Side-chain replacements in a minibinder for an IrrE N-terminal-like domain

Our target is an IrrE N-terminal-like domain-containing protein from Ligilactobacillus salivarius, possibly just one domain of it.

The target's sequence is: MRDDIMSYLDNIAIDNNIRVIWEHFDPYTPPGSSYDDMCVVMNLDWHNKDELVFQYAHELSHIIRGDKTDLFFYNTLHNNKSGIEYQTNVIAVRLLVPFYCNDTDIKDINVYDFIDRYCIPRYLVDVATDEITKFFNDRNKNRHYILY

We start from this helical minibinder of 82 residues: MSESELALFIVIPALFREYGRRLPSEEDAAEFARRVLNSPEFRRIVERFLNGETSLREAVRELKRFFERMFRRFIEYLRRRR

The site on the target includes strands bearing Ile21, Gly32 to Ser34, Cys39 and Val41, a loop from His24 to Pro31, and another loop around Leu77. The binder initially meets it with helices 1, 2 and 4. Every structure and outcome here is a computer prediction, with nothing measured in the laboratory.

Each trial is compared with the best design so far, which we call the reference. Replaced residues always belong to the binder, and the partners they touch belong to the target.

We begin with asparagine in place of Arg61, which lies in helix 4 and forms a salt bridge with the target's Asp26. The replacement is predicted to be harmless but no help, so the reference stays. Asparagine still rests against Asp26 and hydrogen-bonds to its backbone, perhaps making up for the lost charge pair.

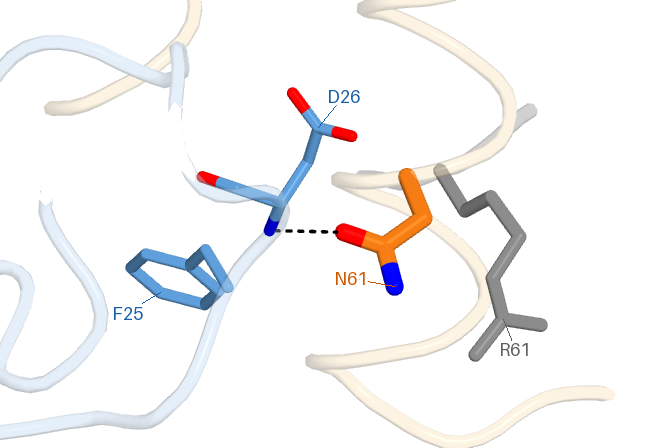
Asparagine in place of Arg61 near Phe25 and Asp26, with the old side chain gray, the new one orange and target residues blue. The close-ups each come from a single predicted structure, whose polar contacts are dashed; a bond that most other predictions lack is treated as absent in the text.

Next door, we try glycine in place of Val60, which packs against the target's Phe25 and Thr29. The modelled interface improves, and this becomes the reference. Glycine only grazes Thr29. Elsewhere, the binder's Glu3 gains a salt bridge to Arg19 while nearing the like-charged Glu23, its Leu6 trades Cys39 for Ile21, and its Arg57 leaves His24. The gain may come from this resettling.

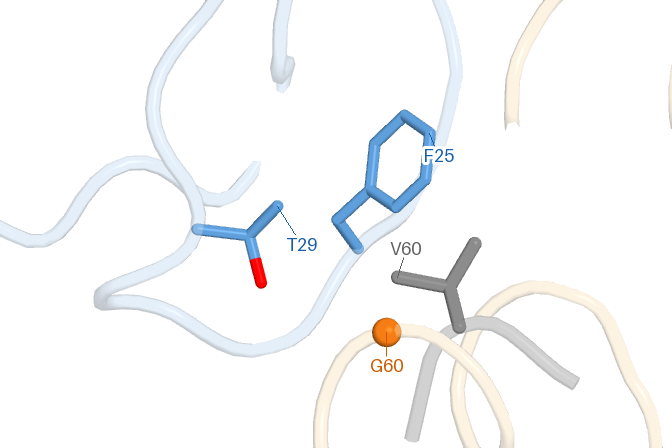
Glycine in place of Val60, with the target's Phe25 and Thr29.

On helix 1, consider alanine in place of Val11, which sits against Phe25, Thr29 and Val41. This variant is expected to be a far weaker binder, and we drop it. It has no reliable pose, probably because a lone methyl group cannot fill the largely nonpolar space between those residues.

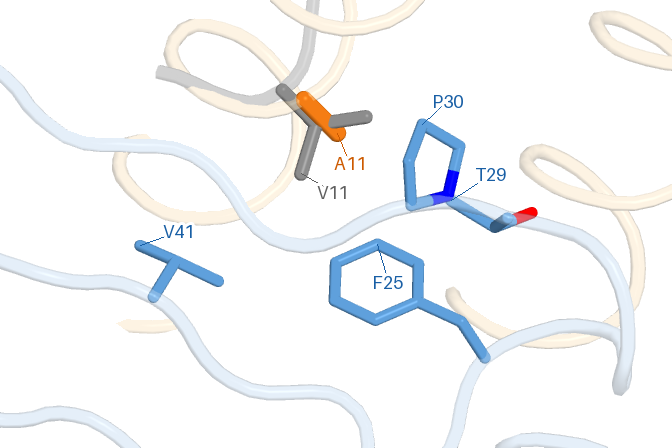
Alanine in place of Val11, among the target's Phe25, Thr29, Pro30 and Val41.

One turn along comes lysine in place of Leu15, whose partner is Pro30. It underperforms in silico and is set aside. Lysine hydrogen-bonds to Thr29 but gives up Pro30, and the binder's Arg57 loses Phe25. A polar contact seems poor payment for hydrophobic cover on a proline ring.

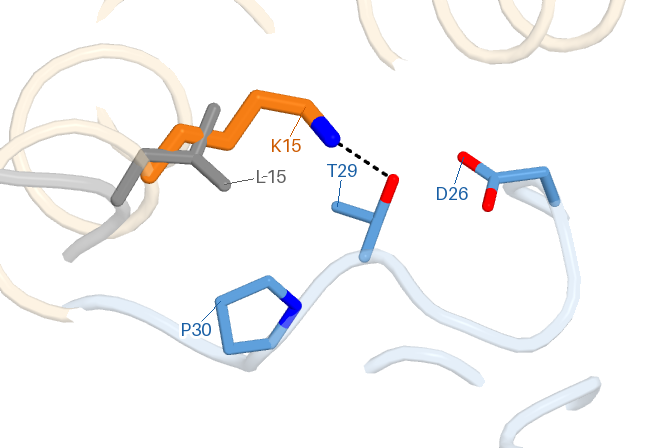
Lysine in place of Leu15, with the target's Asp26, Thr29 and Pro30.

Now we combine arginine in place of Glu18 with lysine in place of Arg21. The old residues, both in helix 1, just brush Pro30 and Leu77 respectively. The pair is predicted to be harmful and is not kept. No dependable pose emerges, and such light original contacts do not explain why.

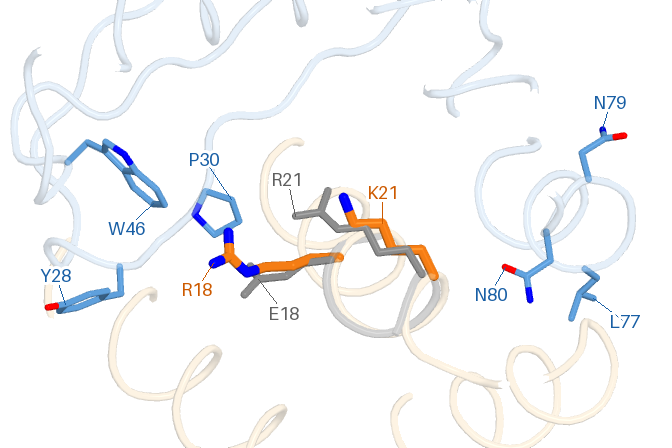
Arginine in place of Glu18 and lysine in place of Arg21, with target residues including Tyr28, Pro30 and Leu77.

The next trial takes asparagine in place of Arg21, at the fringe of Leu77, and glycine in place of Glu26, which leans on His78 from helix 2. Together they outperform the reference in silico, and both carry forward. Asparagine skims Lys81 and Glu85, and glycine skims Asn75. Shorter side chains may ease the fit along this edge, but we cannot credit either alone.

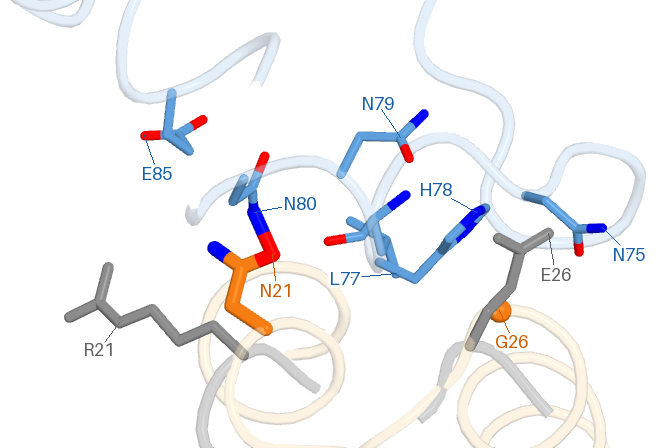
Asparagine in place of Arg21 and glycine in place of Glu26, with target residues including Asn75, Leu77, His78 and Glu85.

Then comes tryptophan in place of Glu3, with methionine in place of Ile10. Glu3 pairs with Arg19 and touches Ile21, while Ile10 nestles against Gly32, Ser33, Ser34, Cys39 and Val41. The modelled interface deteriorates sharply, and we discard both. The binder's placement becomes uncertain, which could reflect the lost salt bridge, a poorer fit against the strands, or both.

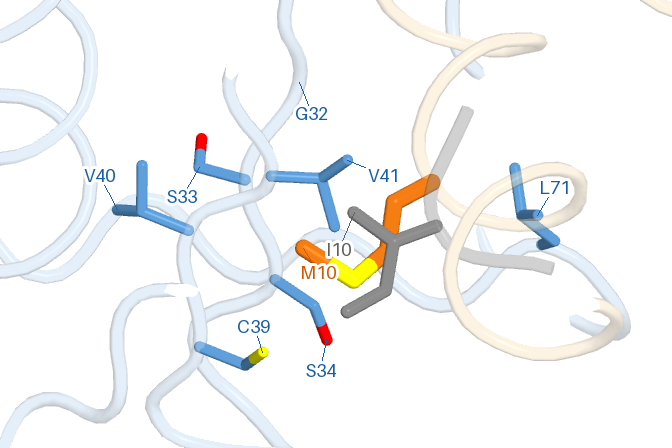
Methionine in place of Ile10, with target residues including Gly32, Ser33, Ser34, Cys39 and Val41.

Staying on helix 1, we put tryptophan in place of Ser4, which lightly touches Glu23, and tyrosine in place of Phe16, which rests on Leu71. We expect a much weaker binder and keep neither. No convincing pose is found. The bulky indole may lack room, or the added hydroxyl may suit its nonpolar neighbour badly.

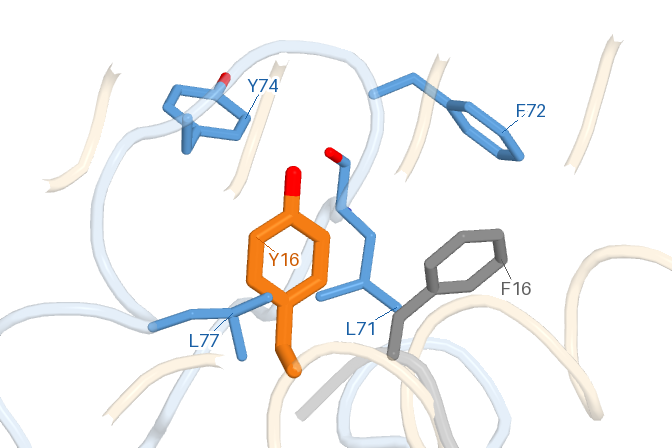
Tyrosine in place of Phe16, laid onto the earlier design's pose, with the target's Leu71, Phe72, Tyr74 and Leu77.

What about lysine in place of Phe9, in helix 1, and glutamate in place of Pro24, in a loop? Neither old residue has a lasting partner. The combination is predicted to be helpful and becomes the reference. Glu24 stays clear of the target, but Lys9 forms a salt bridge with Asp37. That is a plausible source of the gain, though the two replacements arrive together.

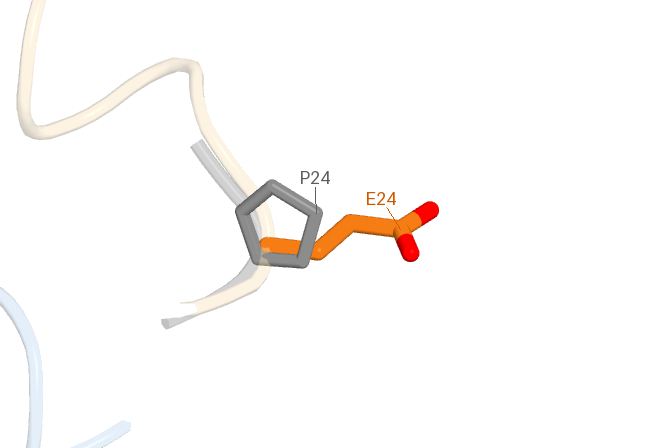
Glutamate in place of Pro24, with no target residue close enough to draw.

We turn to arginine in place of Glu3, which lies by Arg19, Ile21 and Glu23, and valine in place of Gly60, which grazes Thr29. The result is level in silico, so the reference holds. Arginine pairs with Glu23 and hydrogen-bonds to the Trp22 backbone, but now has a like charge nearby in Arg19. Valine regains Phe25 and Thr29, while the binder's Arg57 loses its salt bridge to Asp45. Gains and losses may cancel, and valine at 60 appears tolerable in this company.

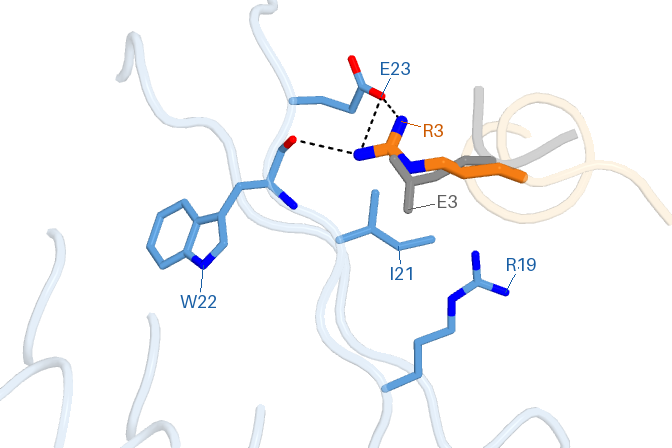
Arginine in place of Glu3, with the target's Arg19, Ile21, Trp22 and Glu23.

Now take isoleucine in place of Leu6 and alanine in place of Leu56. The first leucine lies against Ile21 and Asp37, and the second, from helix 4, against Glu23 and Phe25. The pair is predicted to be very harmful and is rejected. The model cannot place the binder with confidence. Reshaping one leucine and shortening the other probably loosens the packing, but we cannot divide the blame.

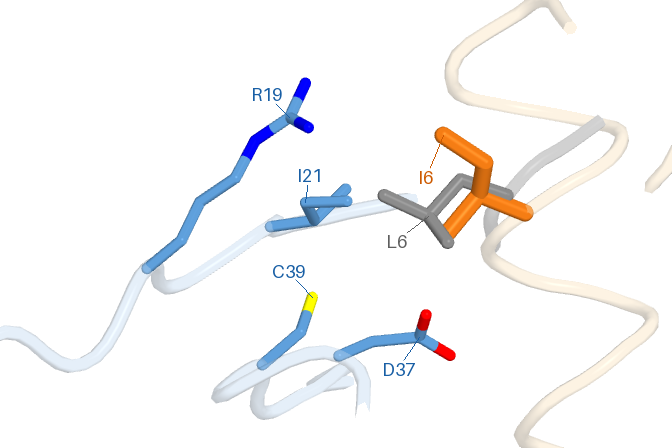
Isoleucine in place of Leu6, with the target's Arg19, Ile21, Asp37 and Cys39.

Another pairing is glutamate in place of Val11, now against Phe25 and Thr29, with lysine in place of Arg57. That arginine packs on Phe25, hydrogen-bonds to its backbone and pairs with Asp45. The variant underperforms badly in silico, and the reference stands. No settled pose results. Burying a carboxylate is costly, which fits the sensitivity alanine revealed at 11, though lysine may also fail to reproduce arginine's contacts.

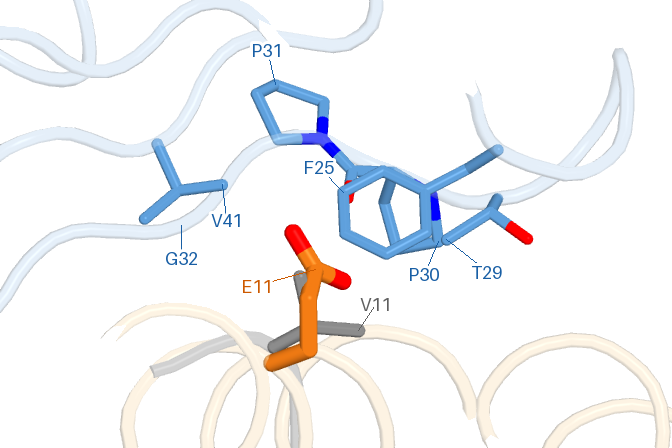
Glutamate in place of Val11, with target residues including Phe25, Thr29, Pro30 and Val41.

Here is leucine in place of Ala7, which sits against Val41. The modelled interface deteriorates, so alanine stays. The pose shifts, leucine finds no steady partner, and the binder's Glu3 and Leu6 lose their hold on the strand carrying Arg19 and Ile21. Alanine's small size probably lets helix 1 lie close.

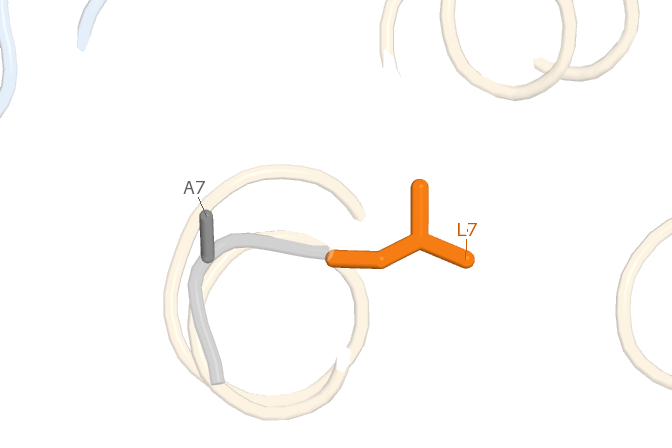
Leucine in place of Ala7, with the old binder laid onto the new pose and no target residue close enough to draw.

We next try arginine in place of Ile10, the residue tucked against Gly32 to Ser34, Cys39 and Val41. A far weaker binder is expected, and we leave it behind. There is no trustworthy pose. A long, charged side chain seems ill suited to this snug, uncharged patch, and the earlier methionine variant also fits a preference for isoleucine's compact shape.

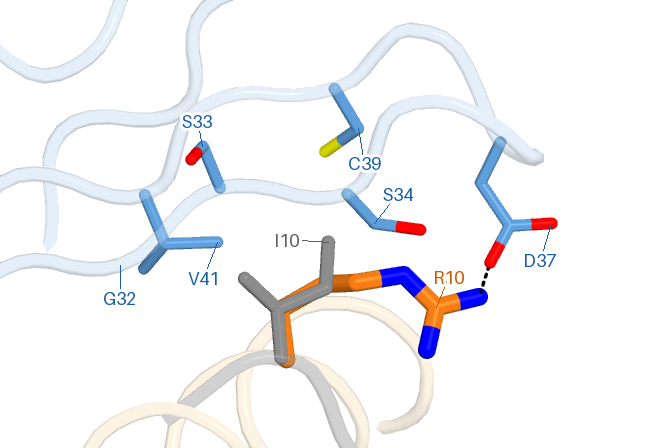
Arginine in place of Ile10, with target residues including Gly32, Ser33, Ser34, Cys39 and Val41.

Beside it, we put glutamate in place of Lys9, the salt-bridge partner of Asp37. The reversal is predicted to be harmful, so lysine remains. Glutamate makes no lasting contact, as we might expect of one acid facing another. This supports the idea that positive charge suits position 9.

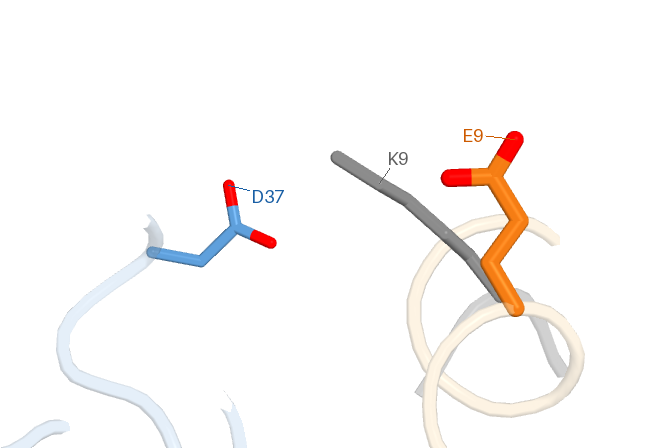
Glutamate in place of Lys9, with the target's Asp37.

Then we pair tyrosine in place of Ala7, against Val41, with isoleucine in place of Glu18, at the edge of Pro30. The modelled interface deteriorates severely, and neither is retained. The binder finds no firm placement. Crowding at position 7 would agree with the leucine trial, although the isoleucine may contribute.

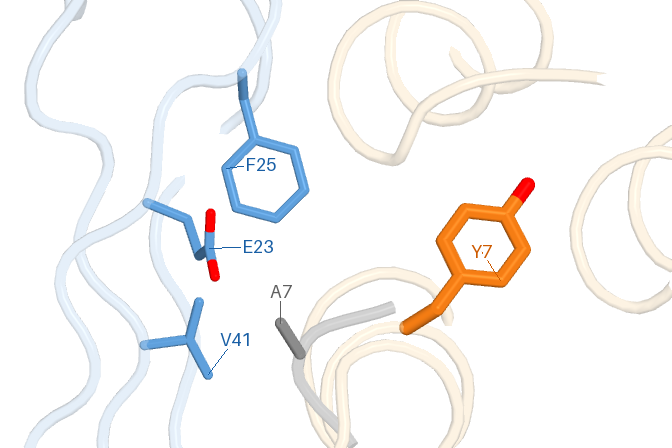
Tyrosine in place of Ala7, laid onto the earlier design's pose, with the target's Glu23, Phe25 and Val41.

On helix 2, we try lysine in place of Ala33, which only brushes Phe73. This is expected to be a stronger binder, and it becomes the reference. Lysine has no steady partner on the target, so the contacts do not explain the gain.

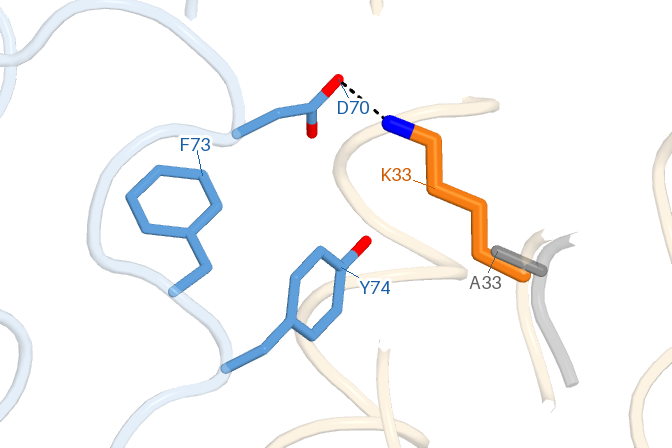
Lysine in place of Ala33, with the target's Asp70, Phe73 and Tyr74.

In the preceding loop comes threonine in place of Ser25, which faintly touches Tyr74. It is predicted to make no real difference, and serine stays. Threonine touches Asn75 just as faintly, so the extra methyl probably has little to pack against.

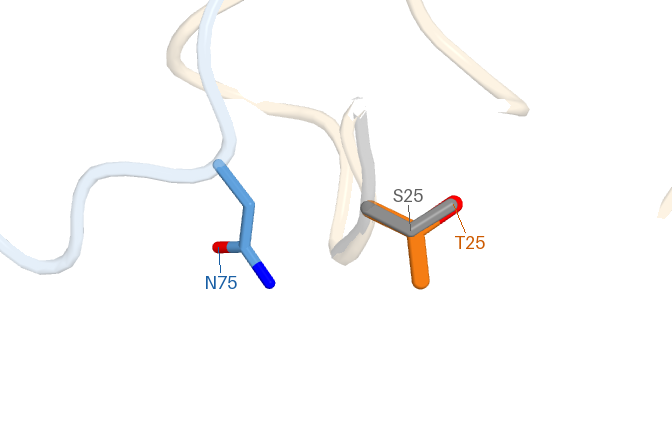
Threonine in place of Ser25, with the target's Asn75.

On helix 3, we try arginine in place of Asn51, which has no regular contact with the target. The modelled interface is essentially unchanged, and we keep the reference. Arginine finds no partner either, suggesting that this position lies outside the interface.

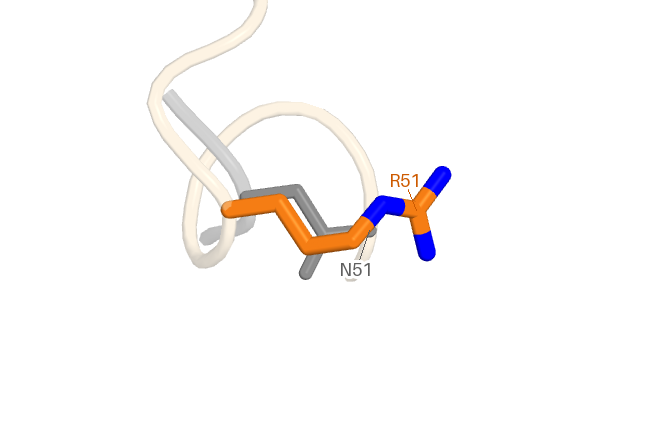
Arginine in place of Asn51, with no target residue close enough to draw.

The best design overall therefore carries Lys9, Asn21, Glu24, Gly26, Lys33 and Gly60. It far outperforms the starting design in silico, and its interface is predicted with confidence.

Its sequence is: MSESELALKIVIPALFREYGNRLESGEDAAEFKRRVLNSPEFRRIVERFLNGETSLREAGRELKRFFERMFRRFIEYLRRRR

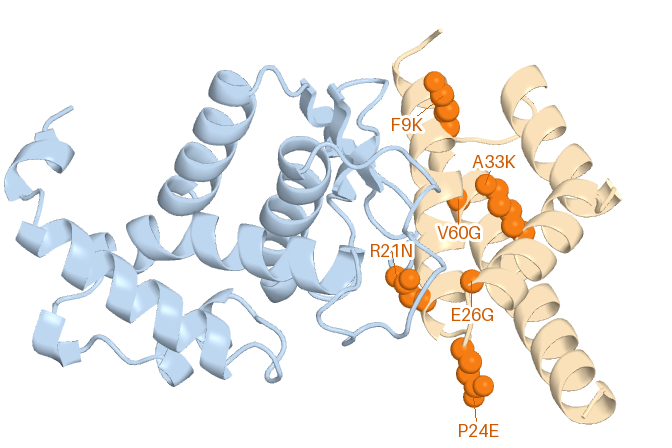
The final complex, with the target pale blue, the binder pale orange and the side chains that differ from the start shown as orange spheres.

So what does this target want? The predictions favor a closely fitted, nonpolar face on the binder's helix 1: small alanine at 7 against Val41, isoleucine at 10 against the strands, valine at 11 against Phe25 and Thr29, and leucine at 15 over Pro30. They also support keeping Leu6, Leu56 and Arg57, though these are only tested in pairs.

Around that core, they favor a positive charge at binder position 9, facing the target's Asp37. The binder's Arg17 pairs with Glu59 and hydrogen-bonds to His62 and the Pro31 backbone, but no trial tests it. Glycine at 60 and the shorter residues at 21 and 26, taken together, suggest that the margins need little bulk, while positions 25, 51 and 61 tolerate the replacements tried. What the predictions warn against is extra bulk at 7, a smaller side chain at 11, an acid at 9, and charge at 10, 15 and probably 11.